A phenylalanine on one helix of FtsE offers its aromatic ring to a binder, at a site that also takes in hydrophobic strand residues and a loop mixing polar and nonpolar side chains. FtsE, the target here, is the ATP-binding protein of a bacterial cell division transporter.

The target sequence is: MISIKGVHYSYNEDNSFSFKDWVVNAGEQWLLLGNSGCGKSTLLHIITGILAPDKGDVVINDTNLYHQLSNKERDRYRGQHIGIVFQQAHLIKSFTVEENLIMAQSFAGLPVNKTRIDEVLKSLAVHNKTKSYPNELSQGQLQRVSIARAVINKPALLIADEPTSSLDDTNTKAVLALLMSQSALNQSTLVVATHDKRVKDFFSNAYLM

The starting design, a 71-residue minibinder, is: MSEKTKEELEKAFEKAAKEMEEKGLPTENLEEDAAAILAVLFYFSTDEETLLEQFKFFLKMLIEILEKKKQ

A model of the two together, with the target as the first chain:
Amino acid sequence: MISIKGVHYSYNEDNSFSFKDWVVNAGEQWLLLGNSGCGKSTLLHIITGILAPDKGDVVINDTNLYHQLSNKERDRYRGQHIGIVFQQAHLIKSFTVEENLIMAQSFAGLPVNKTRIDEVLKSLAVHNKTKSYPNELSQGQLQRVSIARAVINKPALLIADEPTSSLDDTNTKAVLALLMSQSALNQSTLVVATHDKRVKDFFSNAYLM
Amino acid sequence: MSEKTKEELEKAFEKAAKEMEEKGLPTENLEEDAAAILAVLFYFSTDEETLLEQFKFFLKMLIEILEKKKQ
């Protein structure tokens, strides 16, 4: 699924990163653990095709992102194959839950598929909120809808960027369980990126920065 | 991001706001909704021309969906 080898990136002479080689097999669930400033966001941007490394190979599903694809092709690849759970929800407040998911299908260049929307919302136990607006949802329901948006297009890679940073221990466990169950259900590879050491015991696979 | 692209994004936002007002659509969330669209687009689009094209497309989609709700 993911393979990086010899990856280096420099912002300047005093701010550069060398990343350990990393292999993620399809369907695996990985923790990317690192403190703020250690290059965690840089590595996420490199493996998603946003930030070209100075050296090395980044292979995603047998495609070398930076040697085989143009910028526009990498943008399309992200839209089609990568789902992201953002730290902030970024839901359209003027739209219902259903309409937000329709928009996510459009981001991927896909037609509206209401059957898929219903399927995902049922799997996240928020189908009763299909016609609700974001301001009518609890924090936990907002999070479930954010995950629905990330998985709606059946991504090969599901990334959650700091999904537990503002949560207590109970809600942290609930979010991780939800991400893990959803990645398994959708046959996605999961990467959870965080500095939160509380989550380390939930993962058998960890990339420590 | 270039100053030209910032100006074009602002023009696209202003055009959408005017269209929504002319159509009698609610505009109280437009600024936040446009920011949410951009936040997602910055993740998915690194090319500034593509970013601008997609921003315009999704503002149009926002208006179209809101129009359907009035009917």
């Amino acid at each position: 699924m993911i393979s990086i080898k010899g990856v280096h990136y420099s912002y300047n002479e005093d701010n550069s990163f060398s990343f350990k080689d990393w292999v993620v097999n399809a369907g695996e669930q990985w923790l990317l653990l690192g403190n703020s400033g250690c290059g965690k966001s840089t590595l996420l941007h490199i493996i998603t095709g946003i930030l070209a490394p100075d050296k090395g190979d980044v292979v995603i599903n047998d495609t070398n992102l930076y040697h085989q694809l143009s910028n526009k092709e990498r943008d399309r690849y992200r839209g089609q194959h990568i789902g992201i759970v953002f730290q902030q929800a970024h839901l359209i407040k003027s739209f219902t839950v259903e309409e937000n998911l329709i928009m996510a299908q459009s981001f991927a260049g896909l037609p509206v598929n209401k059957t898929r929307i219903d399927e995902v919302l049922k799997s996240l136990a928020v189908h009763n909120k299909t016609k609700s607006y974001p301001n009518e949802l609890s924090q936990g329901q907002l999070q479930r809808v954010s995950i629905a948006r990330a998985v709606i297009n059946k991504p090969a890679l599901l990334i959650a960027d700091e999904p537990t940073s503002s949560l207590d221990d109970t809600n942290t466990k609930a979010v991780l369980a939800l991400l893990m169950s959803q990645s398994a259900l959708n046959q996605s590879t999961l990467v959870v990126a965080t500095h939160d050491k509380r989550v380390k015991d939930f993962f058998s696979n960890a990339y420590l920065m | 991001m270039s100053e030209k692209t910032k100006e074009e994004l602002e023009k696209a936002f202003e055009k959408a706001a005017k269209e929504m007002e002319e159509k009698g659509l609610p505009t109280e969330n437009l600024e936040e909704d446009a920011a949410a669209i951009l936040a997602v687009l910055f993740y998915f689009s690194t090319d500034e021309e593509t970013l601008l094209e997609q921003f315009k497309f999704f503002l149009k989609m926002l208006i179209e969906i809101l129009e359907k709700k009035k009917q």

The binder's second helix runs past target His90, Phe86 and Ile84, while its third faces Phe95, Met103 and that helix phenylalanine, Phe107. All structures and effects on binding described here come from a prediction model, not from laboratory tests. Each round mutates the binder's parent sequence, meaning the best design so far, and is judged against it.

What does Thr46→Tyr/Thr50→Trp do to the starting design? The modelled interface deteriorates. Thr46, in a binder loop, lies against target Ile50 and hydrogen-bonds to Asp75 through both side chain and backbone. Tyrosine keeps only the backbone bond and leans on target Asn71 instead, while Trp50 in the third helix reaches Asp75. The lost threonine bond may matter, but the two mutations cannot be separated.

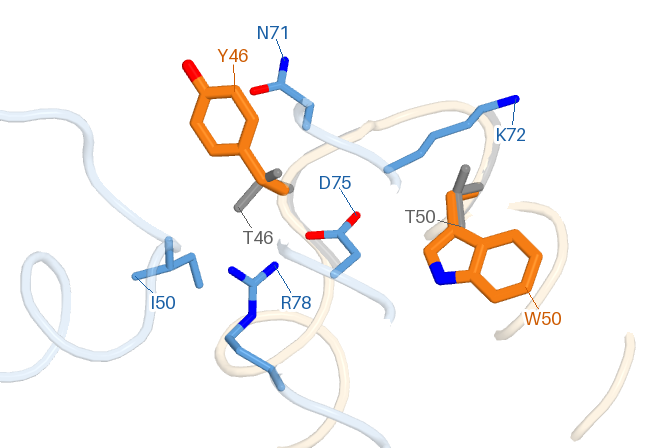
Thr46→Tyr/Thr50→Trp near target Ile50, Asn71 and Asp75, with old side chains in gray, new ones in orange and target residues in blue. These views use one predicted model apiece and draw its polar contacts as dashes; a bond that most other predictions lack is treated as absent in the text.

How does Asp33→Phe/Tyr43→His/Phe58→Tyr fare? It is predicted to weaken binding greatly, and the model cannot place the binder reliably. In the parent sequence, Asp33 hydrogen-bonds to the target loop at Lys93 and Ser94, Tyr43 rests among target Ile50, Ile84 and Phe86, and Phe58 covers target Met103, Ser106 and Phe107. With all three regions altered, no single cause stands out.

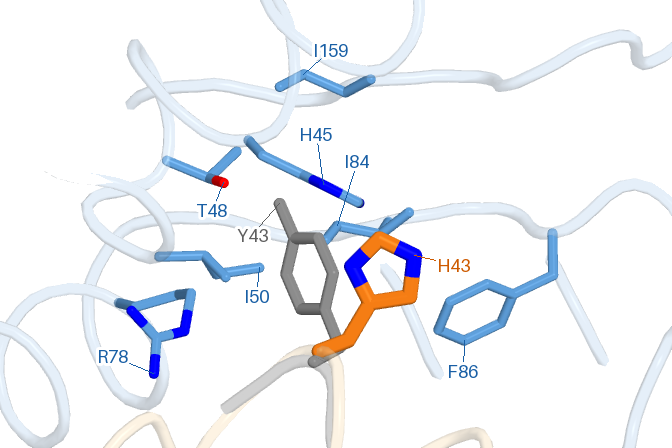
Tyr43→His beside target Ile50, Arg78, Ile84 and Phe86.

What follows from Asp33→Phe/Leu66→Lys? The result is a large predicted loss, again without a dependable arrangement. Leu66, in the binder's third helix, only grazes target Ser94, whereas Asp33, in the second, bonds to that serine's side chain and backbone. Suspicion falls on the phenylalanine, which cannot replace those bonds.

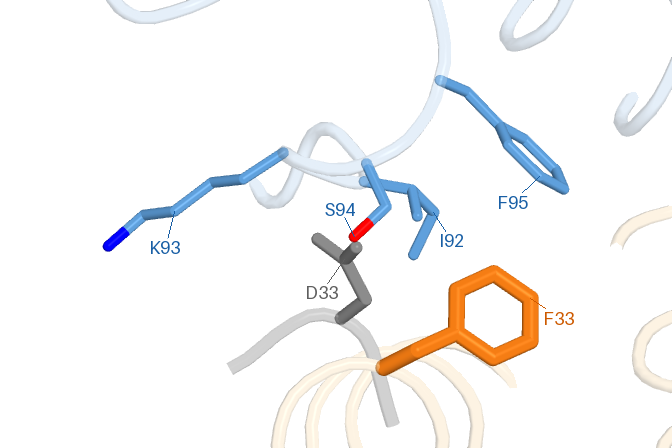
Asp33→Phe at target Ile92, Lys93 and Ser94.

Where does Ala36→Met/Phe57→Tyr lead? Predicted binding is reduced. Methionine meets target His90 just as alanine does, and position 57 stays at the fringe of target Ser106. Elsewhere, binder Tyr43 loses target Ile50 and binder Met61 loses Ser106, though binder Lys69 settles against target Tyr133. The added bulk finds no new partner and may shift the helices a little.

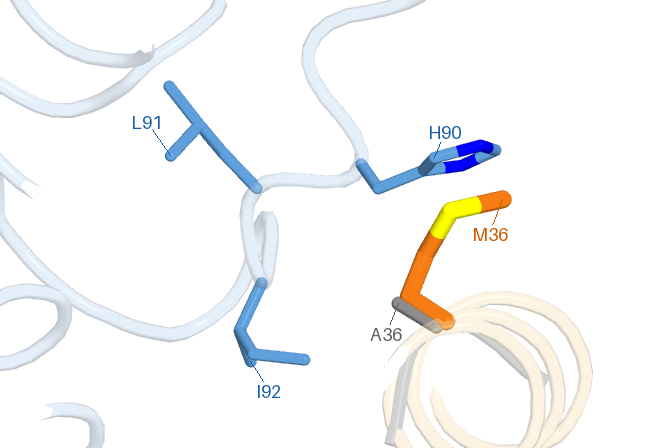
Ala36→Met next to target His90, Leu91 and Ile92.

What is the effect of Glu32→Tyr/Asp33→Trp/Asp47→Gly? The modelled interface deteriorates severely, leaving the binder's position uncertain. Three acidic side chains go at once: Glu32, which forms a salt bridge with target Lys93; Asp33, with its loop hydrogen bonds; and Asp47, on the outskirts of target Lys72 and Asp75. Aromatic rings are probably poor substitutes for carboxylates at this loop.

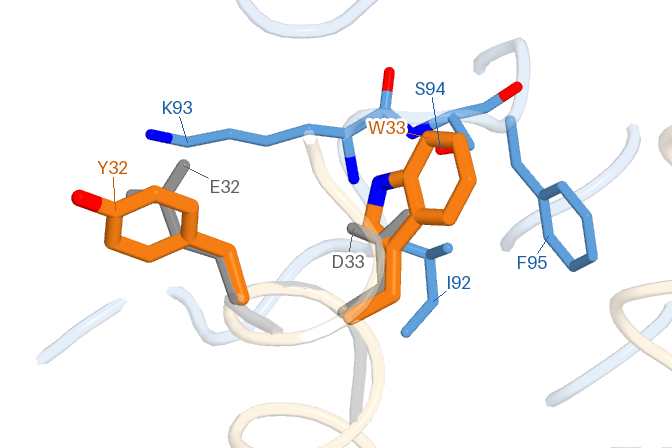
Glu32→Tyr/Asp33→Trp, laid onto the earlier design's pose, by target Ile92, Lys93 and Ser94.

And Asp33→Trp on its own? It is expected to reduce affinity sharply, and no trustworthy complex emerges. This time the effect belongs to one position. A short carboxylate is well suited to accepting hydrogen bonds from backbone amides and a serine hydroxyl, as target Lys93 and Ser94 offer. Tryptophan cannot do this and may also crowd the loop.

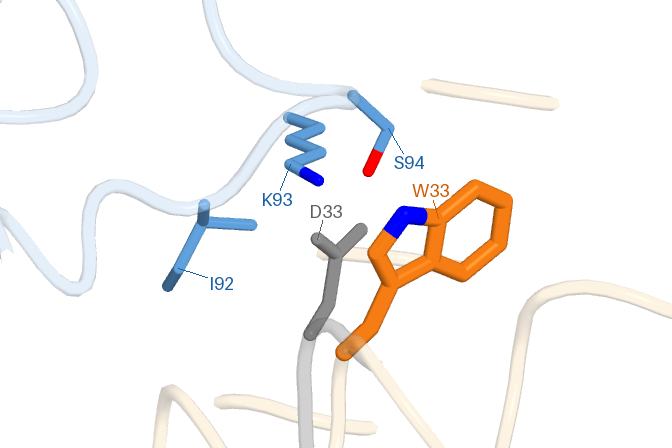
Asp33→Trp facing target Ile92, Lys93 and Ser94.

How does the design respond to Phe44→Tyr/Met61→Trp/Leu66→Ile? The modelled interface improves. Tyr44, late in the second helix, keeps the backbone bond to target Arg78 and the contact with Gly79, but trades side-chain packing against Arg78 and Ile84 for Phe107. Trp61 covers target Ile102 and Met103 while releasing Ser106, and Ile66 sits closer to target Ser94 than leucine does. Better-fitted packing is a plausible reason, though no one mutation can take the credit. All three enter the parent sequence.

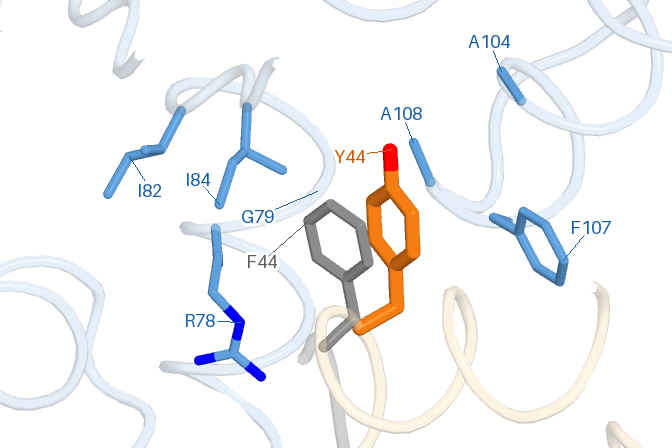
Phe44→Tyr among target Arg78, Gly79, Ile84 and Phe107.

What happens with Glu32→Asp? Predicted binding is essentially unchanged. The shorter acid still forms the salt bridge with target Lys93, and binder Asn29 now touches that lysine too. A flexible lysine can presumably reach either carboxylate. The parent sequence retains glutamate.

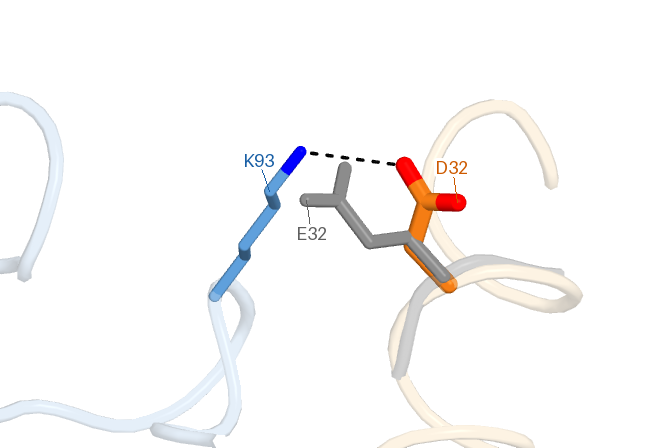
Glu32→Asp opposite target Lys93.

What does Ile66→Phe bring? It brings a predicted loss. The ring touches target Ser94, as isoleucine does, and gains no other partner. Farther off, binder Tyr44 and Asp47 actually add contacts with the target, so the contacts do not explain the decline. Perhaps a small polar serine offers too little surface for a large ring.

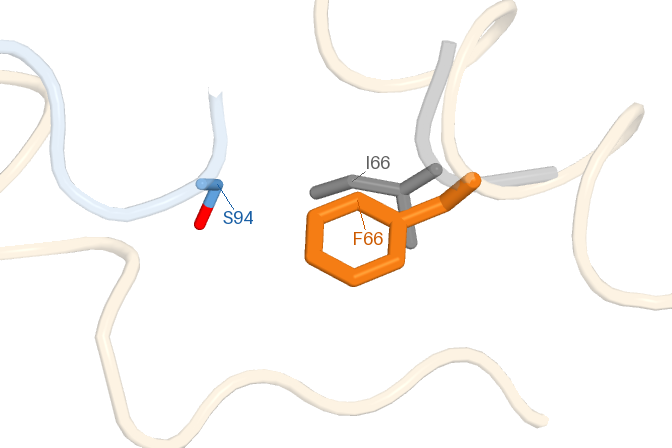
Ile66→Phe alongside target Ser94.

How does Glu32→Gln/Asp33→Thr/Thr46→Ser turn out? Predicted binding is drastically reduced, and the model finds no convincing placement. The replacements are all polar, but the binder loses both negative charges facing target Lys93 and Ser94, along with a methyl group from the threonine lying against target Ile50. Polarity alone may not be enough at position 33, although the other mutations could contribute.

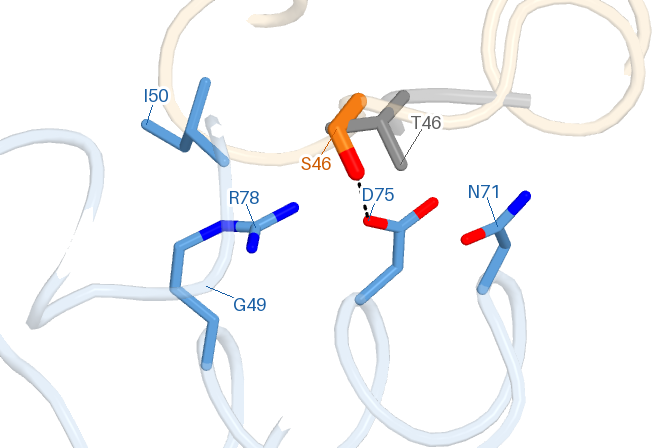
Thr46→Ser near target Ile50, Asn71 and Asp75.

What comes of Ala36→Lys/Asp47→Thr/Gln54→Glu? The combination is predicted to weaken binding substantially. Lys36 extends beyond target His90 to Ile92 and bonds to the Leu91 backbone, Thr47 meets target Asn71, and Glu54 loses glutamine's faint contact with target Phe107. These mostly added contacts do not account for the result. One possibility is the cost of holding a positive charge against a partly hydrophobic loop, close to target Lys93.

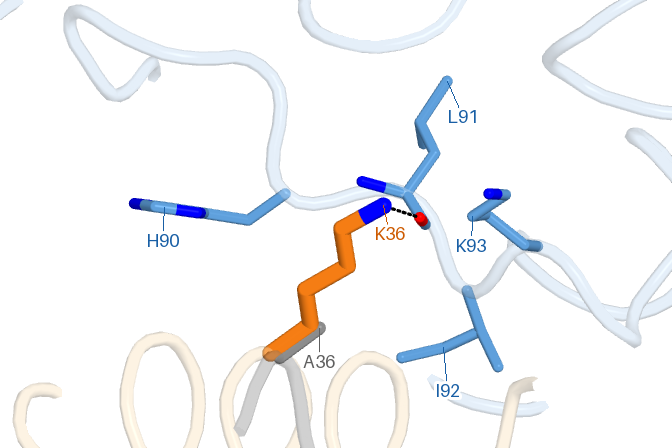
Ala36→Lys along target His90, Leu91, Ile92 and Lys93.

What about Asp33→Phe/Asp47→Asn/Lys69→Ser? A large predicted loss follows, with no reliable geometry for the complex. Besides removing Asp33, this round shortens Lys69 at the end of the binder's third helix, which forms a salt bridge with target Glu99 and hydrogen-bonds to Tyr133 and the Ser94 backbone. Serine is unlikely to span those distances, but the accompanying change at position 33 obscures its effect.

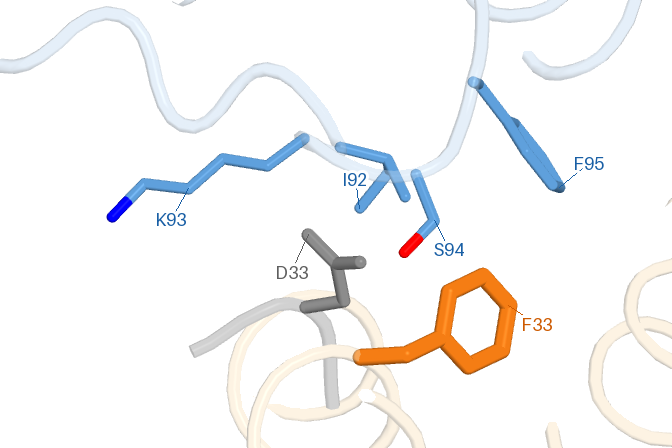
Asp33→Phe beside target Ile92, Lys93, Ser94 and Phe95.

What does the model make of Ala36→Leu/Phe58→Tyr/Ile66→Val? The mutations are expected to reduce affinity. Tyr58 preserves phenylalanine's packing and adds hydrogen bonds to target Ser106 and the Phe107 backbone. Leu36 reaches target Ile92, while Val66 draws back from Ser94. Meanwhile, binder Val40 loses target Phe86 and binder Tyr43 loses target Ile50. A larger residue at position 36 may displace the second helix, though this round cannot establish that.

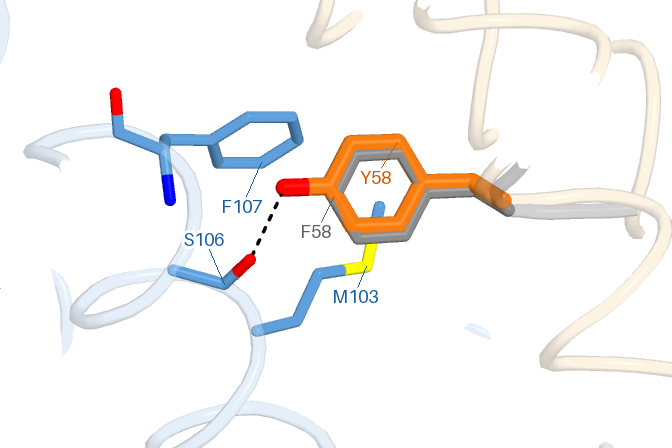
Phe58→Tyr over target Met103, Ser106 and Phe107.

How does Asp33→Met compare with the parent sequence? The modelled interface deteriorates markedly. Methionine touches target Ile92 and Ser94, but the hydrogen bonds to Lys93 and Ser94 vanish, and binder Val40 slips off target Phe86. Since even a flexible side chain fares badly, the missing carboxylate explains the results at this position better than bulk alone.

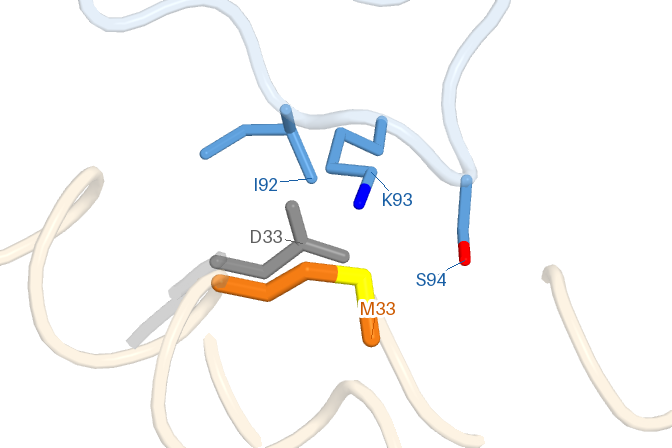
Asp33→Met against target Ile92, Lys93 and Ser94.

Where does Tyr43→Val/Tyr44→Ile/Gln54→Asn leave the design? Predicted binding is greatly reduced. Val43 still touches target Ile84 and Phe86, but gives up packing against Ile50 and Arg78 and the hydrogen bond to the Ile82 backbone. Ile44 keeps target Phe107 and loses Gly79, and Asn54 makes no lasting contact. The backbone bonds to Arg78 survive, suggesting that the smaller side chains simply underfill this patch.

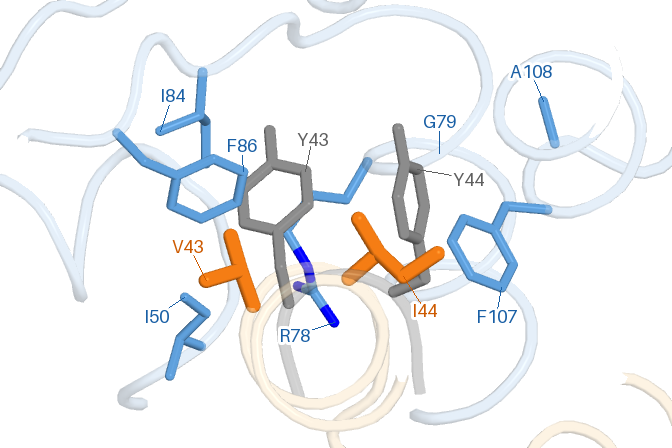
Tyr43→Val/Tyr44→Ile amid target Ile50, Arg78, Gly79, Ile84, Phe86 and Phe107.

What does Tyr43→Phe do? It is predicted to strengthen binding. Removing the hydroxyl sacrifices the bond to the target's Ile82 backbone, yet the ring keeps its other neighbours and adds packing against target Thr48 and Ile82. This largely hydrophobic pocket seems to prefer a plain ring, perhaps because one hydrogen bond does not repay the burial of a hydroxyl. Phe43 joins the parent sequence.

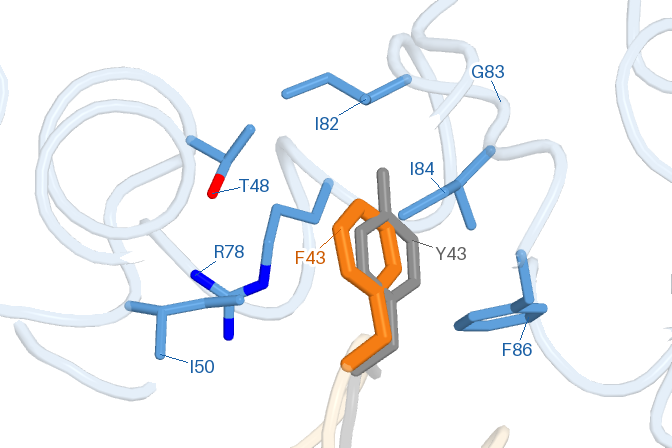
Tyr43→Phe surrounded by target Thr48, Ile50, Arg78, Ile82, Ile84 and Phe86.

What results from Val40→Asn/Phe58→Tyr? The pair yields a predicted gain. Asn40, in the second helix, gives up valine's contact with target Phe86 but stays against Phe107 and hydrogen-bonds to Arg149 and the His90 backbone. Tyr58 keeps its packing and bonds to the target's Ser106 side chain and the backbone of Ser106 and Phe107. Both seem to satisfy polar groups bordering the hydrophobic surface. Neither is tested alone, and Tyr58 also appears in losing rounds, so the gain belongs to the pair. Both are kept.

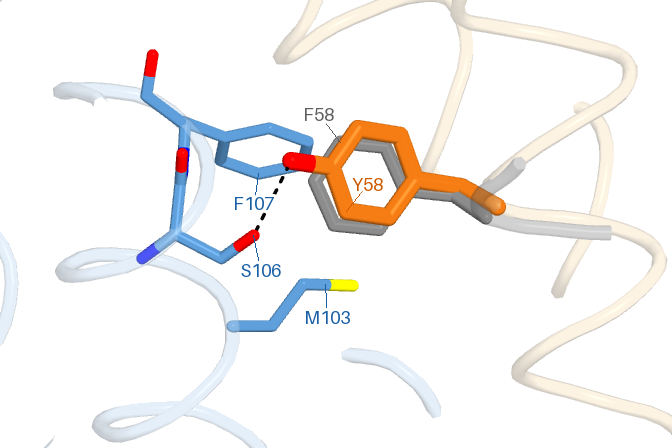
Phe58→Tyr next to target Met103, Ser106 and Phe107.

The best design overall therefore carries Val40→Asn/Tyr43→Phe/Phe44→Tyr/Phe58→Tyr/Met61→Trp/Leu66→Ile. Its modelled interface is confidently placed, and its predicted binding is far better than that of the starting design.

Its sequence is: MSEKTKEELEKAFEKAAKEMEEKGLPTENLEEDAAAILANLFFYSTDEETLLEQFKFYLKWLIEIIEKKKQ

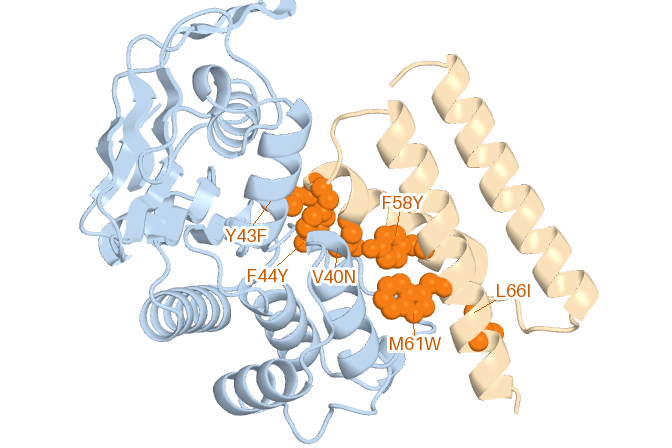
The final complex, with the target in pale blue, the binder in pale orange and side chains that differ from the start as orange spheres.

For this target, the predictions most clearly favor aspartate at binder position 33, hydrogen-bonded to the target's Lys93 and Ser94 loop, and phenylalanine at 43, nestled among target Arg78, Ile82, Ile84 and Phe86. Either acid serves at 32, opposite target Lys93. With support only from combined mutations, they also favor aromatic residues at 44, 58 and 61 along the target helix bearing Ile102, Met103, Ser106 and Phe107, asparagine at 40 reaching target His90 and Arg149, and isoleucine at 66. Binder Thr46, bonded to target Asp75, and binder Lys69, paired with target Glu99, look worth retaining, though neither is changed in isolation.

The predictions argue against replacing binder Asp33 and against phenylalanine at 66. More tentatively, they disfavor enlarging Ala36 or shrinking the rings at 43 and 44. What they reward appears to be a close hydrophobic fit, with polar groups placed where the target offers accessible partners.